The target is the nucleoid-associated protein IAA54_10665, from the Terrabacteria group.

Target sequence: MKARLPQGYGSGGAANIQQLAKQAQKLQAQMDAINAELEVKEYSATAGGDAVKAVVTGKMEIKSLEIKPEVVDPEDIEMLSDLITAAVNEALRSASDDKEDRMEEISNGINMPGLF

Starting minibinder sequence: GDAEIRAVFRRVLAFLKRFEAKHLAAYAPLYREYDELEARLEGMPEDDPEYAGILARYREVDRELDRQIEAKSLVGIIQFIGQVEEALA

A model of the two together, with the target as the first chain:
Amino acid sequence: MKARLPQGYGSGGAANIQQLAKQAQKLQAQMDAINAELEVKEYSATAGGDAVKAVVTGKMEIKSLEIKPEVVDPEDIEMLSDLITAAVNEALRSASDDKEDRMEEISNGINMPGLF
Amino acid sequence: GDAEIRAVFRRVLAFLKRFEAKHLAAYAPLYREYDELEARLEGMPEDDPEYAGILARYREVDRELDRQIEAKSLVGIIQFIGQVEEALA
């Protein structure tokens, strides 16, 4: 593939290893900063026209569920379960997408000059 | 120390390889089409009525692959991966 280079191209001595370690440590610090920021961030979603609202965190944990009484029907527990599942999964998807977007910013190089 | 630097290398390597794999998966259909078009052109006389159209598509796919490789800084990422892998060896 055009993007691949032969193994060993650009390899160097001890000076290159020191610079390589500095670059790797900078990238790790950027990854850690993003993870720390996102862990406290909250993401919410609703299902059933606001009947169920789920709030999750960037740790992929459910913080709260708000359920309106009108959707709590003992004769239709499956519908309630479906609404909760939908709201939680959508909130989790938002959290996952945000993390993926933020991590891709590191790889684009525009905001992370130590990599390129 | 040395153990700490190697741990940093392994974590960074894992991240960059996932990124490379994601972008290479996005390129794989285009590389398959590129190879198919190249094979068709090789076995086709230049006076074939379809030759110009297939050549135009081949050049379009080639430009798109180059554009995606450049936009993703993939050459630099692959070079860095190789340097880190050699340092860990």

None of these binders has been made or assayed, and all structures and outcomes are computed predictions.

## Trial 1: Positions 12 and 73

Mutating the binder's Val12 to Met and Ser73 to Met makes predicted binding much weaker. In the parent sequence, the best design so far, Val12 in helix 1 rests against target Ala24 and Leu27, while the loop residue Ser73 touches target Phe116. Methionine may be too long for either space, but the variant cannot be placed reliably on the target, so the cause is uncertain. Neither mutation is kept.

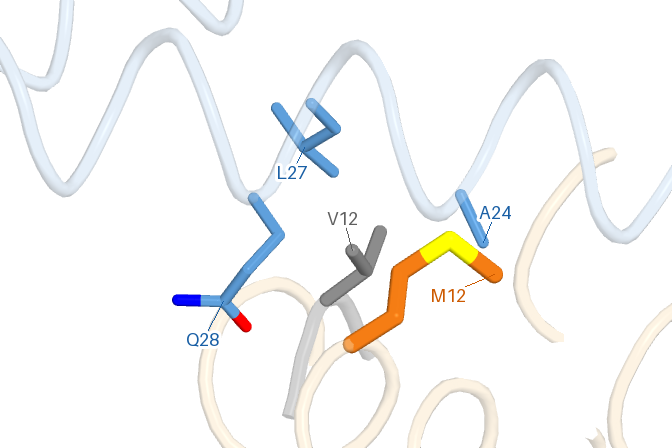
Val12 to Met beside target Ala24, Leu27 and Gln28, with the old side chain gray, the new one orange and target residues blue. In every panel, a dashed line is a polar contact in that particular model; the text counts only contacts that most of the models share.

## Trial 2: Positions 20 and 85

With Glu20 to Asp in helix 1 and Glu85 to Val in helix 3, predicted binding is much weaker. Neither binder glutamate has a consistent target partner in the parent sequence, and the variant yields no dependable complex. The contacts do not explain the loss, and the pair is discarded.

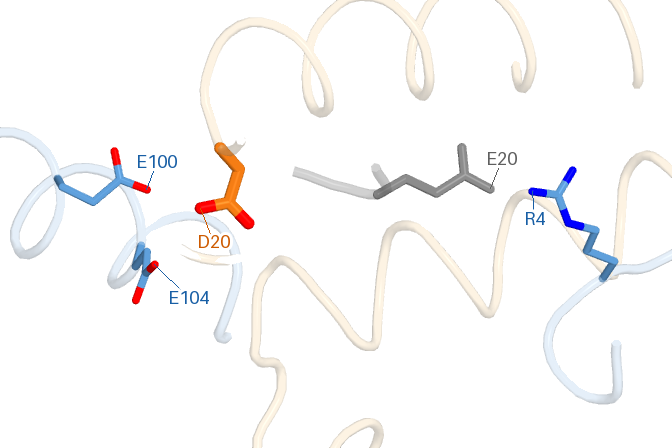
Glu20 to Asp, overlaid on the earlier pose, with target Arg4, Glu100 and Glu104.

## Trial 3: Positions 8 and 76

Val8 to Thr and Gly76 to Pro leave predicted binding about the same. Threonine, branched like valine and similar in size, preserves the helix 1 contacts with target Ala24, Gln25 and Gln28. In helix 3, proline lies against target Phe116, which glycine only grazes. Binder Glu20 and Leu24 also pick up target Ala3 and Lys2, respectively, without evident benefit. The parent sequence stands.

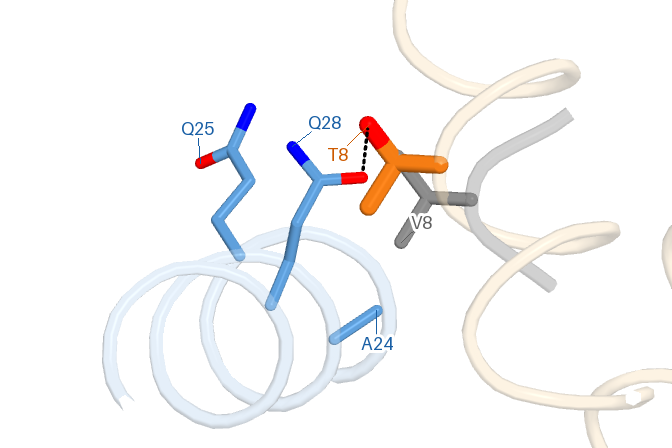
Val8 to Thr beside target Ala24, Gln25 and Gln28.

## Trial 4: Positions 8 and 19

Pairing Val8 to Thr with Phe19 to Tyr has little effect on predicted binding. Both helix 1 positions retain their packing and add a hydrogen bond, Thr8 to target Gln28 and Tyr19 to target Asn108. Such bonds may only repay the cost of taking a hydroxyl out of water. Neither mutation is adopted.

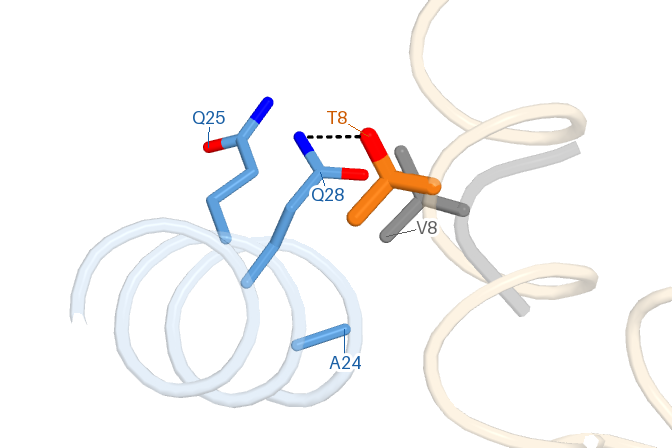
Val8 to Thr in this variant, with target Ala24, Gln25 and Gln28.

## Trial 5: Positions 20 and 74

Glu20 to Ala in helix 1 and Leu74 to Tyr in helix 3 give much weaker predicted binding, and both are dropped. Neither original residue touches the target steadily, and the variant's placement is uncertain. An effect on the binder's own fold is conceivable, but the contacts offer no explanation.

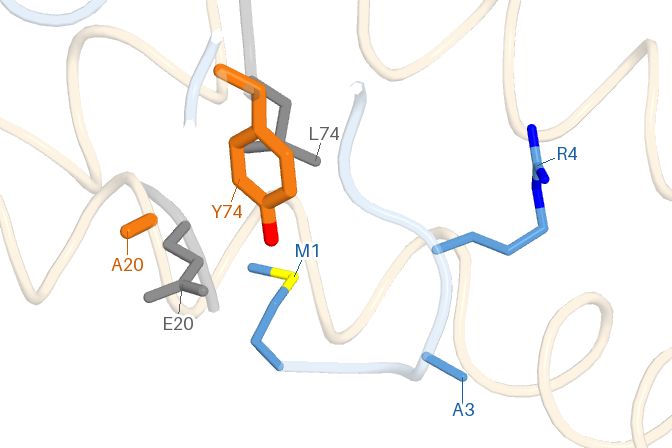
Glu20 to Ala and Leu74 to Tyr, with target Met1, Ala3 and Arg4.

## Trial 6: Positions 15 and 20

When helix 1 receives Phe15 to Val and Glu20 to Trp, predicted binding is weaker. The Phe15 ring spans a hydrophobic patch of target Leu27, Met31, Met103 and Ile106, whereas valine reaches only Met31. Since binder Trp20 finds no lasting partner, the uncovered patch is the likelier cause. A new salt bridge from binder Arg18 to target Glu100 does not rescue the variant, which is set aside.

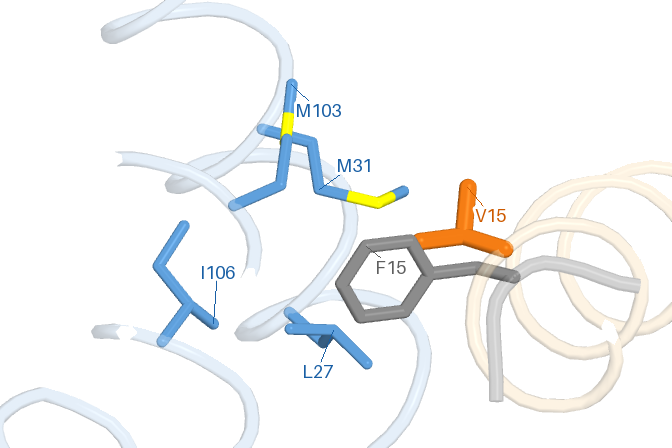
Phe15 to Val among target Leu27, Met31, Met103 and Ile106.

## Trial 7: Positions 9 and 69

After Phe9 to Trp and Ile69 to Arg, predicted binding is much weaker. Phe9 in helix 1 fits against target Leu20, Ala21 and Ala24, and Ile69 in helix 2 brushes target Ala3. The larger indole may crowd that surface, or the new charge may be poorly accommodated; without a reliable complex, these cannot be distinguished. The parent sequence is retained.

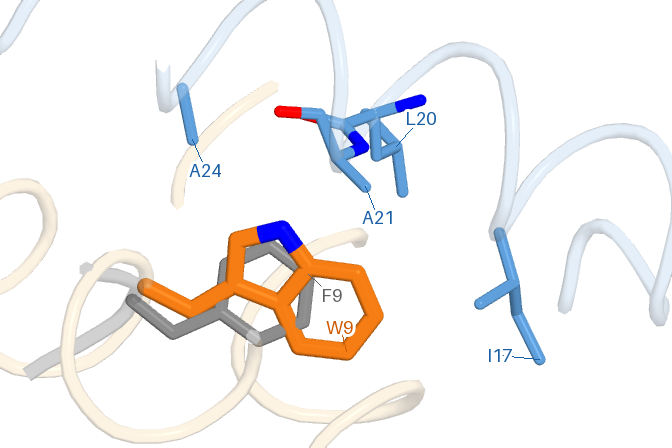
Phe9 to Trp beside target Ile17, Leu20, Ala21 and Ala24.

## Trial 8: Positions 78 and 82

Two helix 3 mutations, Ile78 to Leu and Gly82 to Ile, make predicted binding stronger. Ile78 hardly reaches target Leu5, but leucine meets both Ala3 and Leu5. Ile82 supplies a side chain where there was none, touching target Leu5 and Ser11. The pose shifts: binder Glu20 gains a hydrogen bond to the target's Ala3 backbone, while binder Lys22 loses its salt bridge to target Glu104.

The pair plausibly gives the target's N-terminal loop a better hydrophobic surface to rest on, although neither mutation can be credited alone. Both enter the parent sequence.

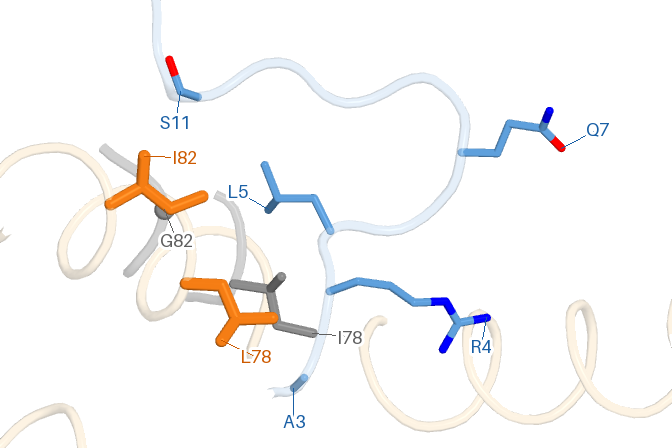
Ile78 to Leu and Gly82 to Ile, with target Ala3, Arg4, Leu5, Gln7 and Ser11.

## Trial 9: Positions 17 and 77

Lys17 to Arg and Ile77 to Val leave predicted binding essentially unchanged. Position 17 in helix 1 has no steady target contact with either side chain, and position 77 in helix 3 trades target Ile110 for Ser107. Nearby, binder Ser73 leaves target Asn111 and meets Asn108. These exchanges appear to balance, and neither mutation is kept.

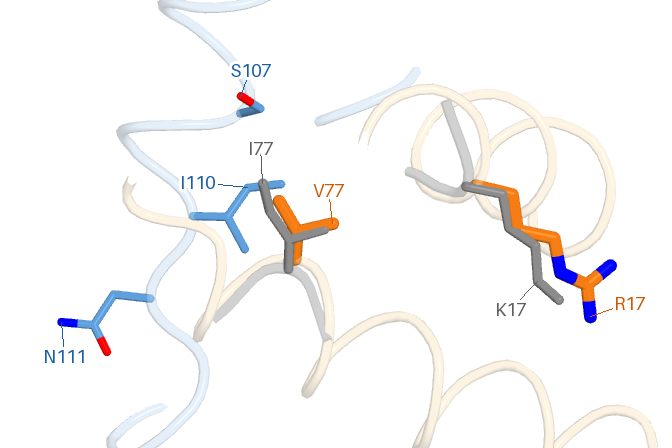
Ile77 to Val and Lys17 to Arg, with target Ser107, Ile110 and Asn111.

## Trial 10: Positions 22 and 87

Combining Lys22 to Tyr with Ala87 to Leu produces much weaker predicted binding. Lys22 in helix 1 forms a salt bridge with target Glu100, which neutral tyrosine cannot replace. Leu87 in helix 3 contacts target Ile17 and Leu20 more fully than alanine does. Losing a positive charge beside an acidic surface is a plausible cause, though the added bulk could also contribute. The pair is rejected.

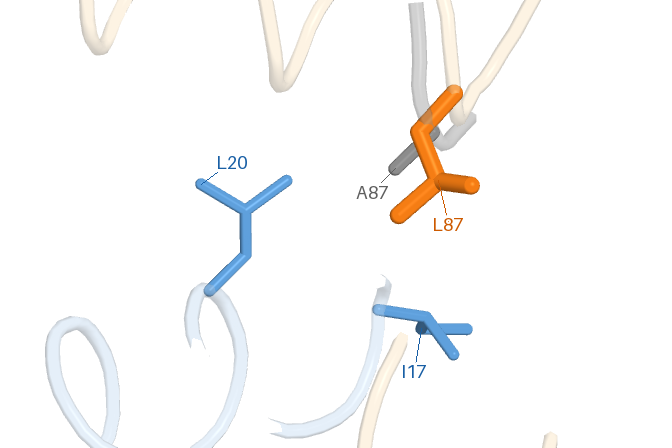
Ala87 to Leu beside target Ile17 and Leu20.

## Trial 11: Positions 34 and 79

With Tyr34 to Trp and Gln79 to Ala, predicted binding stays about level. Trp34 in helix 1 leans on target Arg4, which tyrosine only skims. In helix 3, alanine gives up the glutamine's contacts with target Leu5 and Ser11 and its hydrogen bond to the Gly10 backbone, touching Leu115 instead. New packing may offset those losses. The parent sequence does not change.

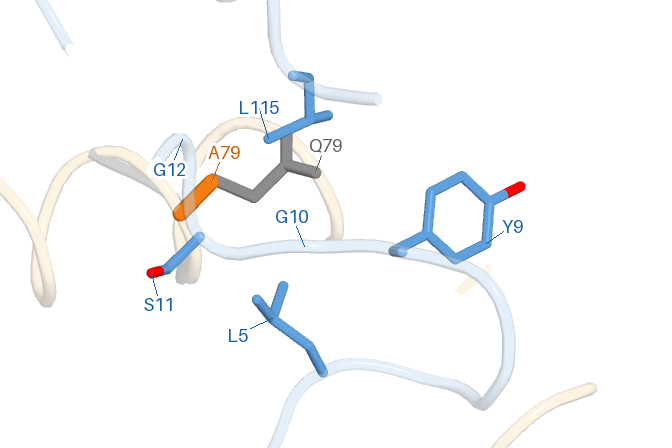
Gln79 to Ala, with target Leu5, Gly10, Ser11 and Leu115 among the residues shown.

## Trial 12: Positions 18 and 80

Arg18 to His together with Phe80 to Met yields stronger predicted binding. In helix 1, histidine replaces a salt bridge to target Glu100 with a hydrogen bond and close packing. In helix 3, methionine keeps target Gln23 and Ala24, gives up Leu20, and reaches Leu27 and Met112. Its flexible chain may follow this surface better than a rigid ring.

Binder Lys22 also regains its salt bridge to target Glu104, although binder Ser73 parts from target Asn111. The contributions cannot be separated, and both mutations are carried forward.

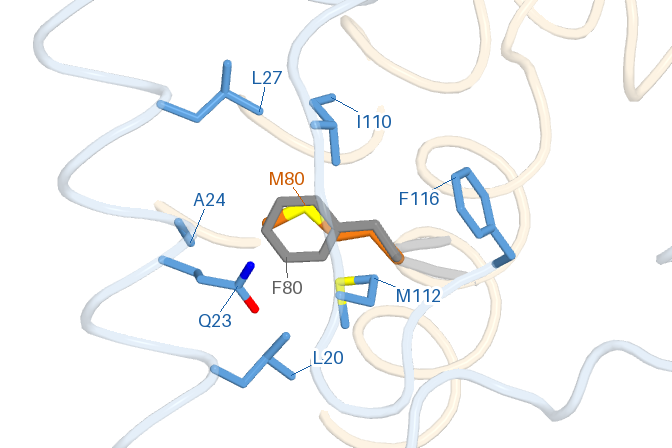
Phe80 to Met amid target residues including Leu20, Gln23, Ala24, Leu27 and Met112.

## Trial 13: Positions 19 and 79

Phe19 to Tyr and Gln79 to Met make no appreciable difference to predicted binding. Tyr19 adds hydrogen bonds to target Glu100 and the Glu104 backbone. Met79 touches only target Pro6, forfeiting the glutamine's broader packing and its bond to the Gly10 backbone. As in trial 4, a pair containing Tyr19 brings no net advantage, and it is not retained.

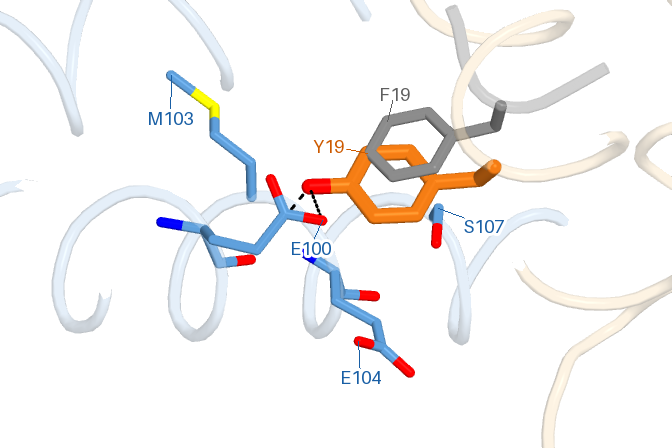
Phe19 to Tyr beside target Glu100, Met103, Glu104 and Ser107.

## Trial 14: Positions 9 and 66

For Phe9 to Thr with Asp66 to Glu, predicted binding is much weaker. Small, polar threonine scarcely reaches target Ala24 and leaves Leu20 and Ala21 uncovered. In helix 2, Glu66 keeps its contacts with target Pro6 and Gln7 but lacks the aspartate's salt bridge to Arg4. Lost hydrophobic burial and lost charge pairing could both matter, and neither mutation is kept.

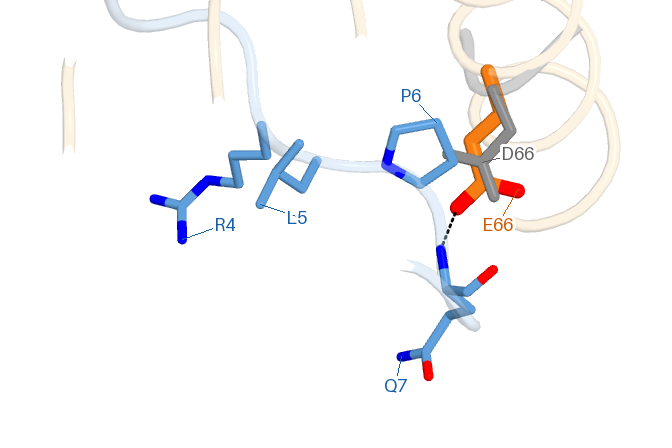
Asp66 to Glu beside target Arg4, Leu5, Pro6 and Gln7.

## Trial 15: Positions 15 and 85

The mutations Phe15 to Met and Glu85 to Trp lead to much weaker predicted binding. They remove the ring that covers the patch around target Leu27 and Met103, along with a salt bridge that binder Glu85 now makes to target Lys2. Either loss could be responsible, as no trustworthy arrangement emerges for the variant. The parent sequence stays.

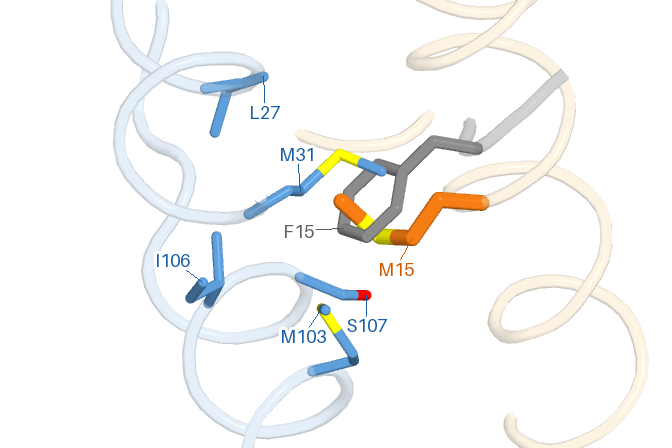
Phe15 to Met among target Leu27, Met31, Met103, Ile106 and Ser107.

## Trial 16: Positions 35 and 38

With Asp35 to Ala and Glu38 to Tyr in helix 1, predicted binding is stronger. Position 35 remains at the fringe of target Met1, while Tyr38 settles against that residue, where glutamate has no steady contact. An aromatic ring suits methionine's nonpolar side chain, and removing two nearby carboxylates may also help.

Elsewhere, binder Tyr27 gains target Leu5 and binder His23 gains target Glu104, while binder Leu24 releases target Met1 and Lys2. The benefit may therefore be spread across the interface. Both mutations join the parent sequence.

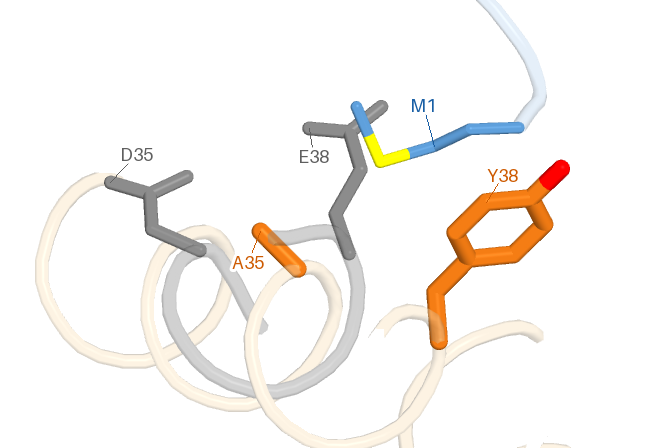
Asp35 to Ala and Glu38 to Tyr near target Met1, with the old binder overlaid on the new pose.

## Trial 17: Positions 16 and 35

Introducing Leu16 to Tyr and Ala35 to Val into helix 1 makes predicted binding much weaker. Tyr16 meets target Leu27 more fully than leucine does, but Val35 loses alanine's faint contact with target Met1. Binder Tyr27 and Tyr34 also lose contacts with target Leu5, Met1 and Lys2, suggesting that added bulk at one site or both unsettles the N-terminal loop. The pair is discarded.

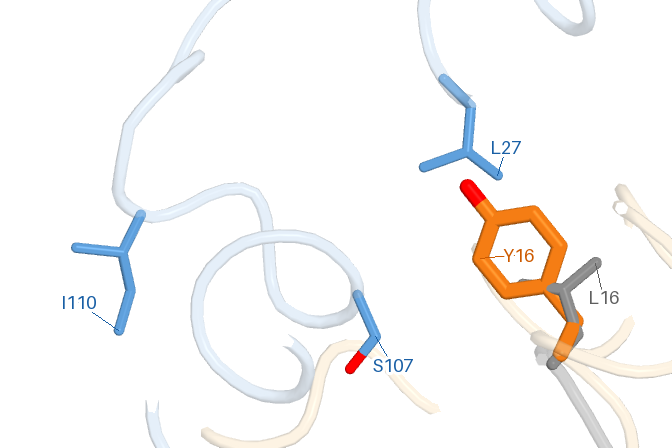
Leu16 to Tyr beside target Leu27, Ser107 and Ile110.

## Trial 18: Positions 71 and 83

Ala71 to Asn in helix 2 and Gln83 to Phe in helix 3 give weaker predicted binding. Asn71 loses a marginal contact with target Asn108, while Phe83 keeps target Leu20 and adds Pro6, Gly8, Tyr9 and Phe116. However, binder Tyr27 leaves target Leu5, Tyr34 loses its bond to target Lys2, and Tyr38 moves from target Met1 to Leu5. This rearrangement may cost more than the new ring provides. Neither mutation is adopted.

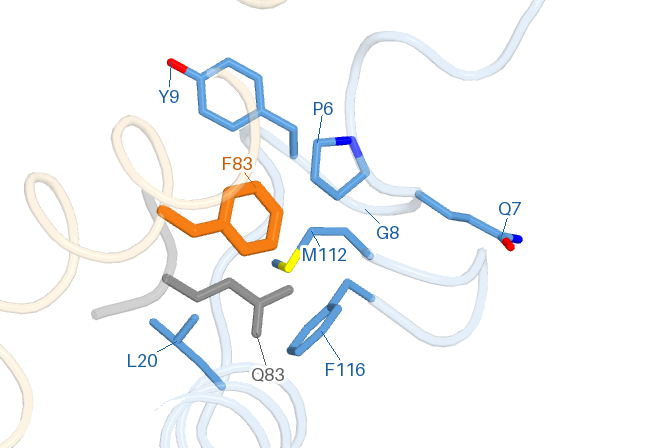
Gln83 to Phe amid target residues including Pro6, Gly8, Tyr9, Leu20 and Phe116.

## Trial 19: Positions 15 and 65

Following Phe15 to Leu and Leu65 to Glu, predicted binding is weaker. Leu15 holds target Met31 and Met103 but misses Leu27, Ile106 and Ser107. In helix 2, Glu65 exchanges packing against target Arg4 for a salt bridge to Lys2, and binder Tyr27, Tyr34 and Tyr38 lose N-terminal contacts. A need for the ring at position 15 fits all three replacements tried, though each has a companion mutation. The parent sequence is retained.

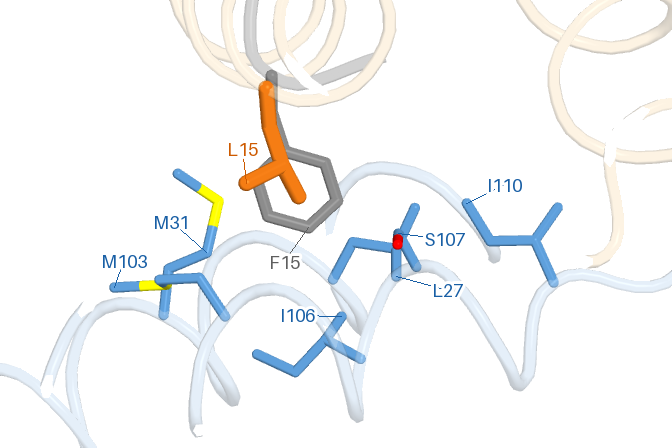
Phe15 to Leu among target Leu27, Met31, Met103, Ile106, Ser107 and Ile110.

## What the predictions favor

The best design carries Ile78 to Leu, Gly82 to Ile, Arg18 to His, Phe80 to Met, Asp35 to Ala and Glu38 to Tyr. Its predicted binding is much stronger than that of the starting design, and its interface is modelled with confidence.

Final sequence: GDAEIRAVFRRVLAFLKHFEAKHLAAYAPLYREYAELYARLEGMPEDDPEYAGILARYREVDRELDRQIEAKSLVGILQMIIQVEEALA

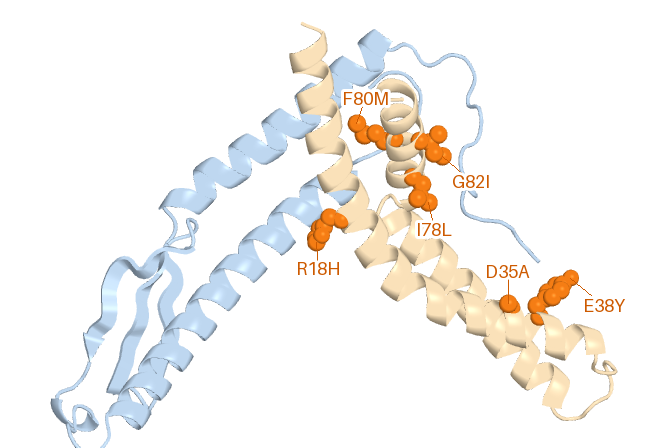
The final complex, with the target pale blue, the binder pale orange and side chains that differ from the start as orange spheres.

Because all mutations come in pairs, preferences at single positions are inferences. The predictions favor a hydrophobic face against the target's helices: Phe9 over target Leu20 and Ala21, Val12 and a flexible Met80 at target Ala24 and Leu27, and Phe15 spanning target Leu27, Met31, Met103 and Ile106. Complementary polar groups flank this face. Binder His18, Lys22 and Lys72 meet target Glu100 and Glu104, while binder Asp62 and Asp66 pair with target Lys2 and Arg4. Along the target's N-terminal loop, aromatic or aliphatic side chains are favored, with Tyr34 and Tyr38 on target Met1, Leu78 on target Leu5 and Pro6, and Ile82 on target Tyr9.

Added hydroxyls at binder positions 8 and 19 show no predicted benefit. The predictions argue against replacing Phe9 or Phe15, removing the charge of Lys22, and adding bulk at positions 16 or 83 that gains local contacts while disturbing the hold on the target's N-terminal loop.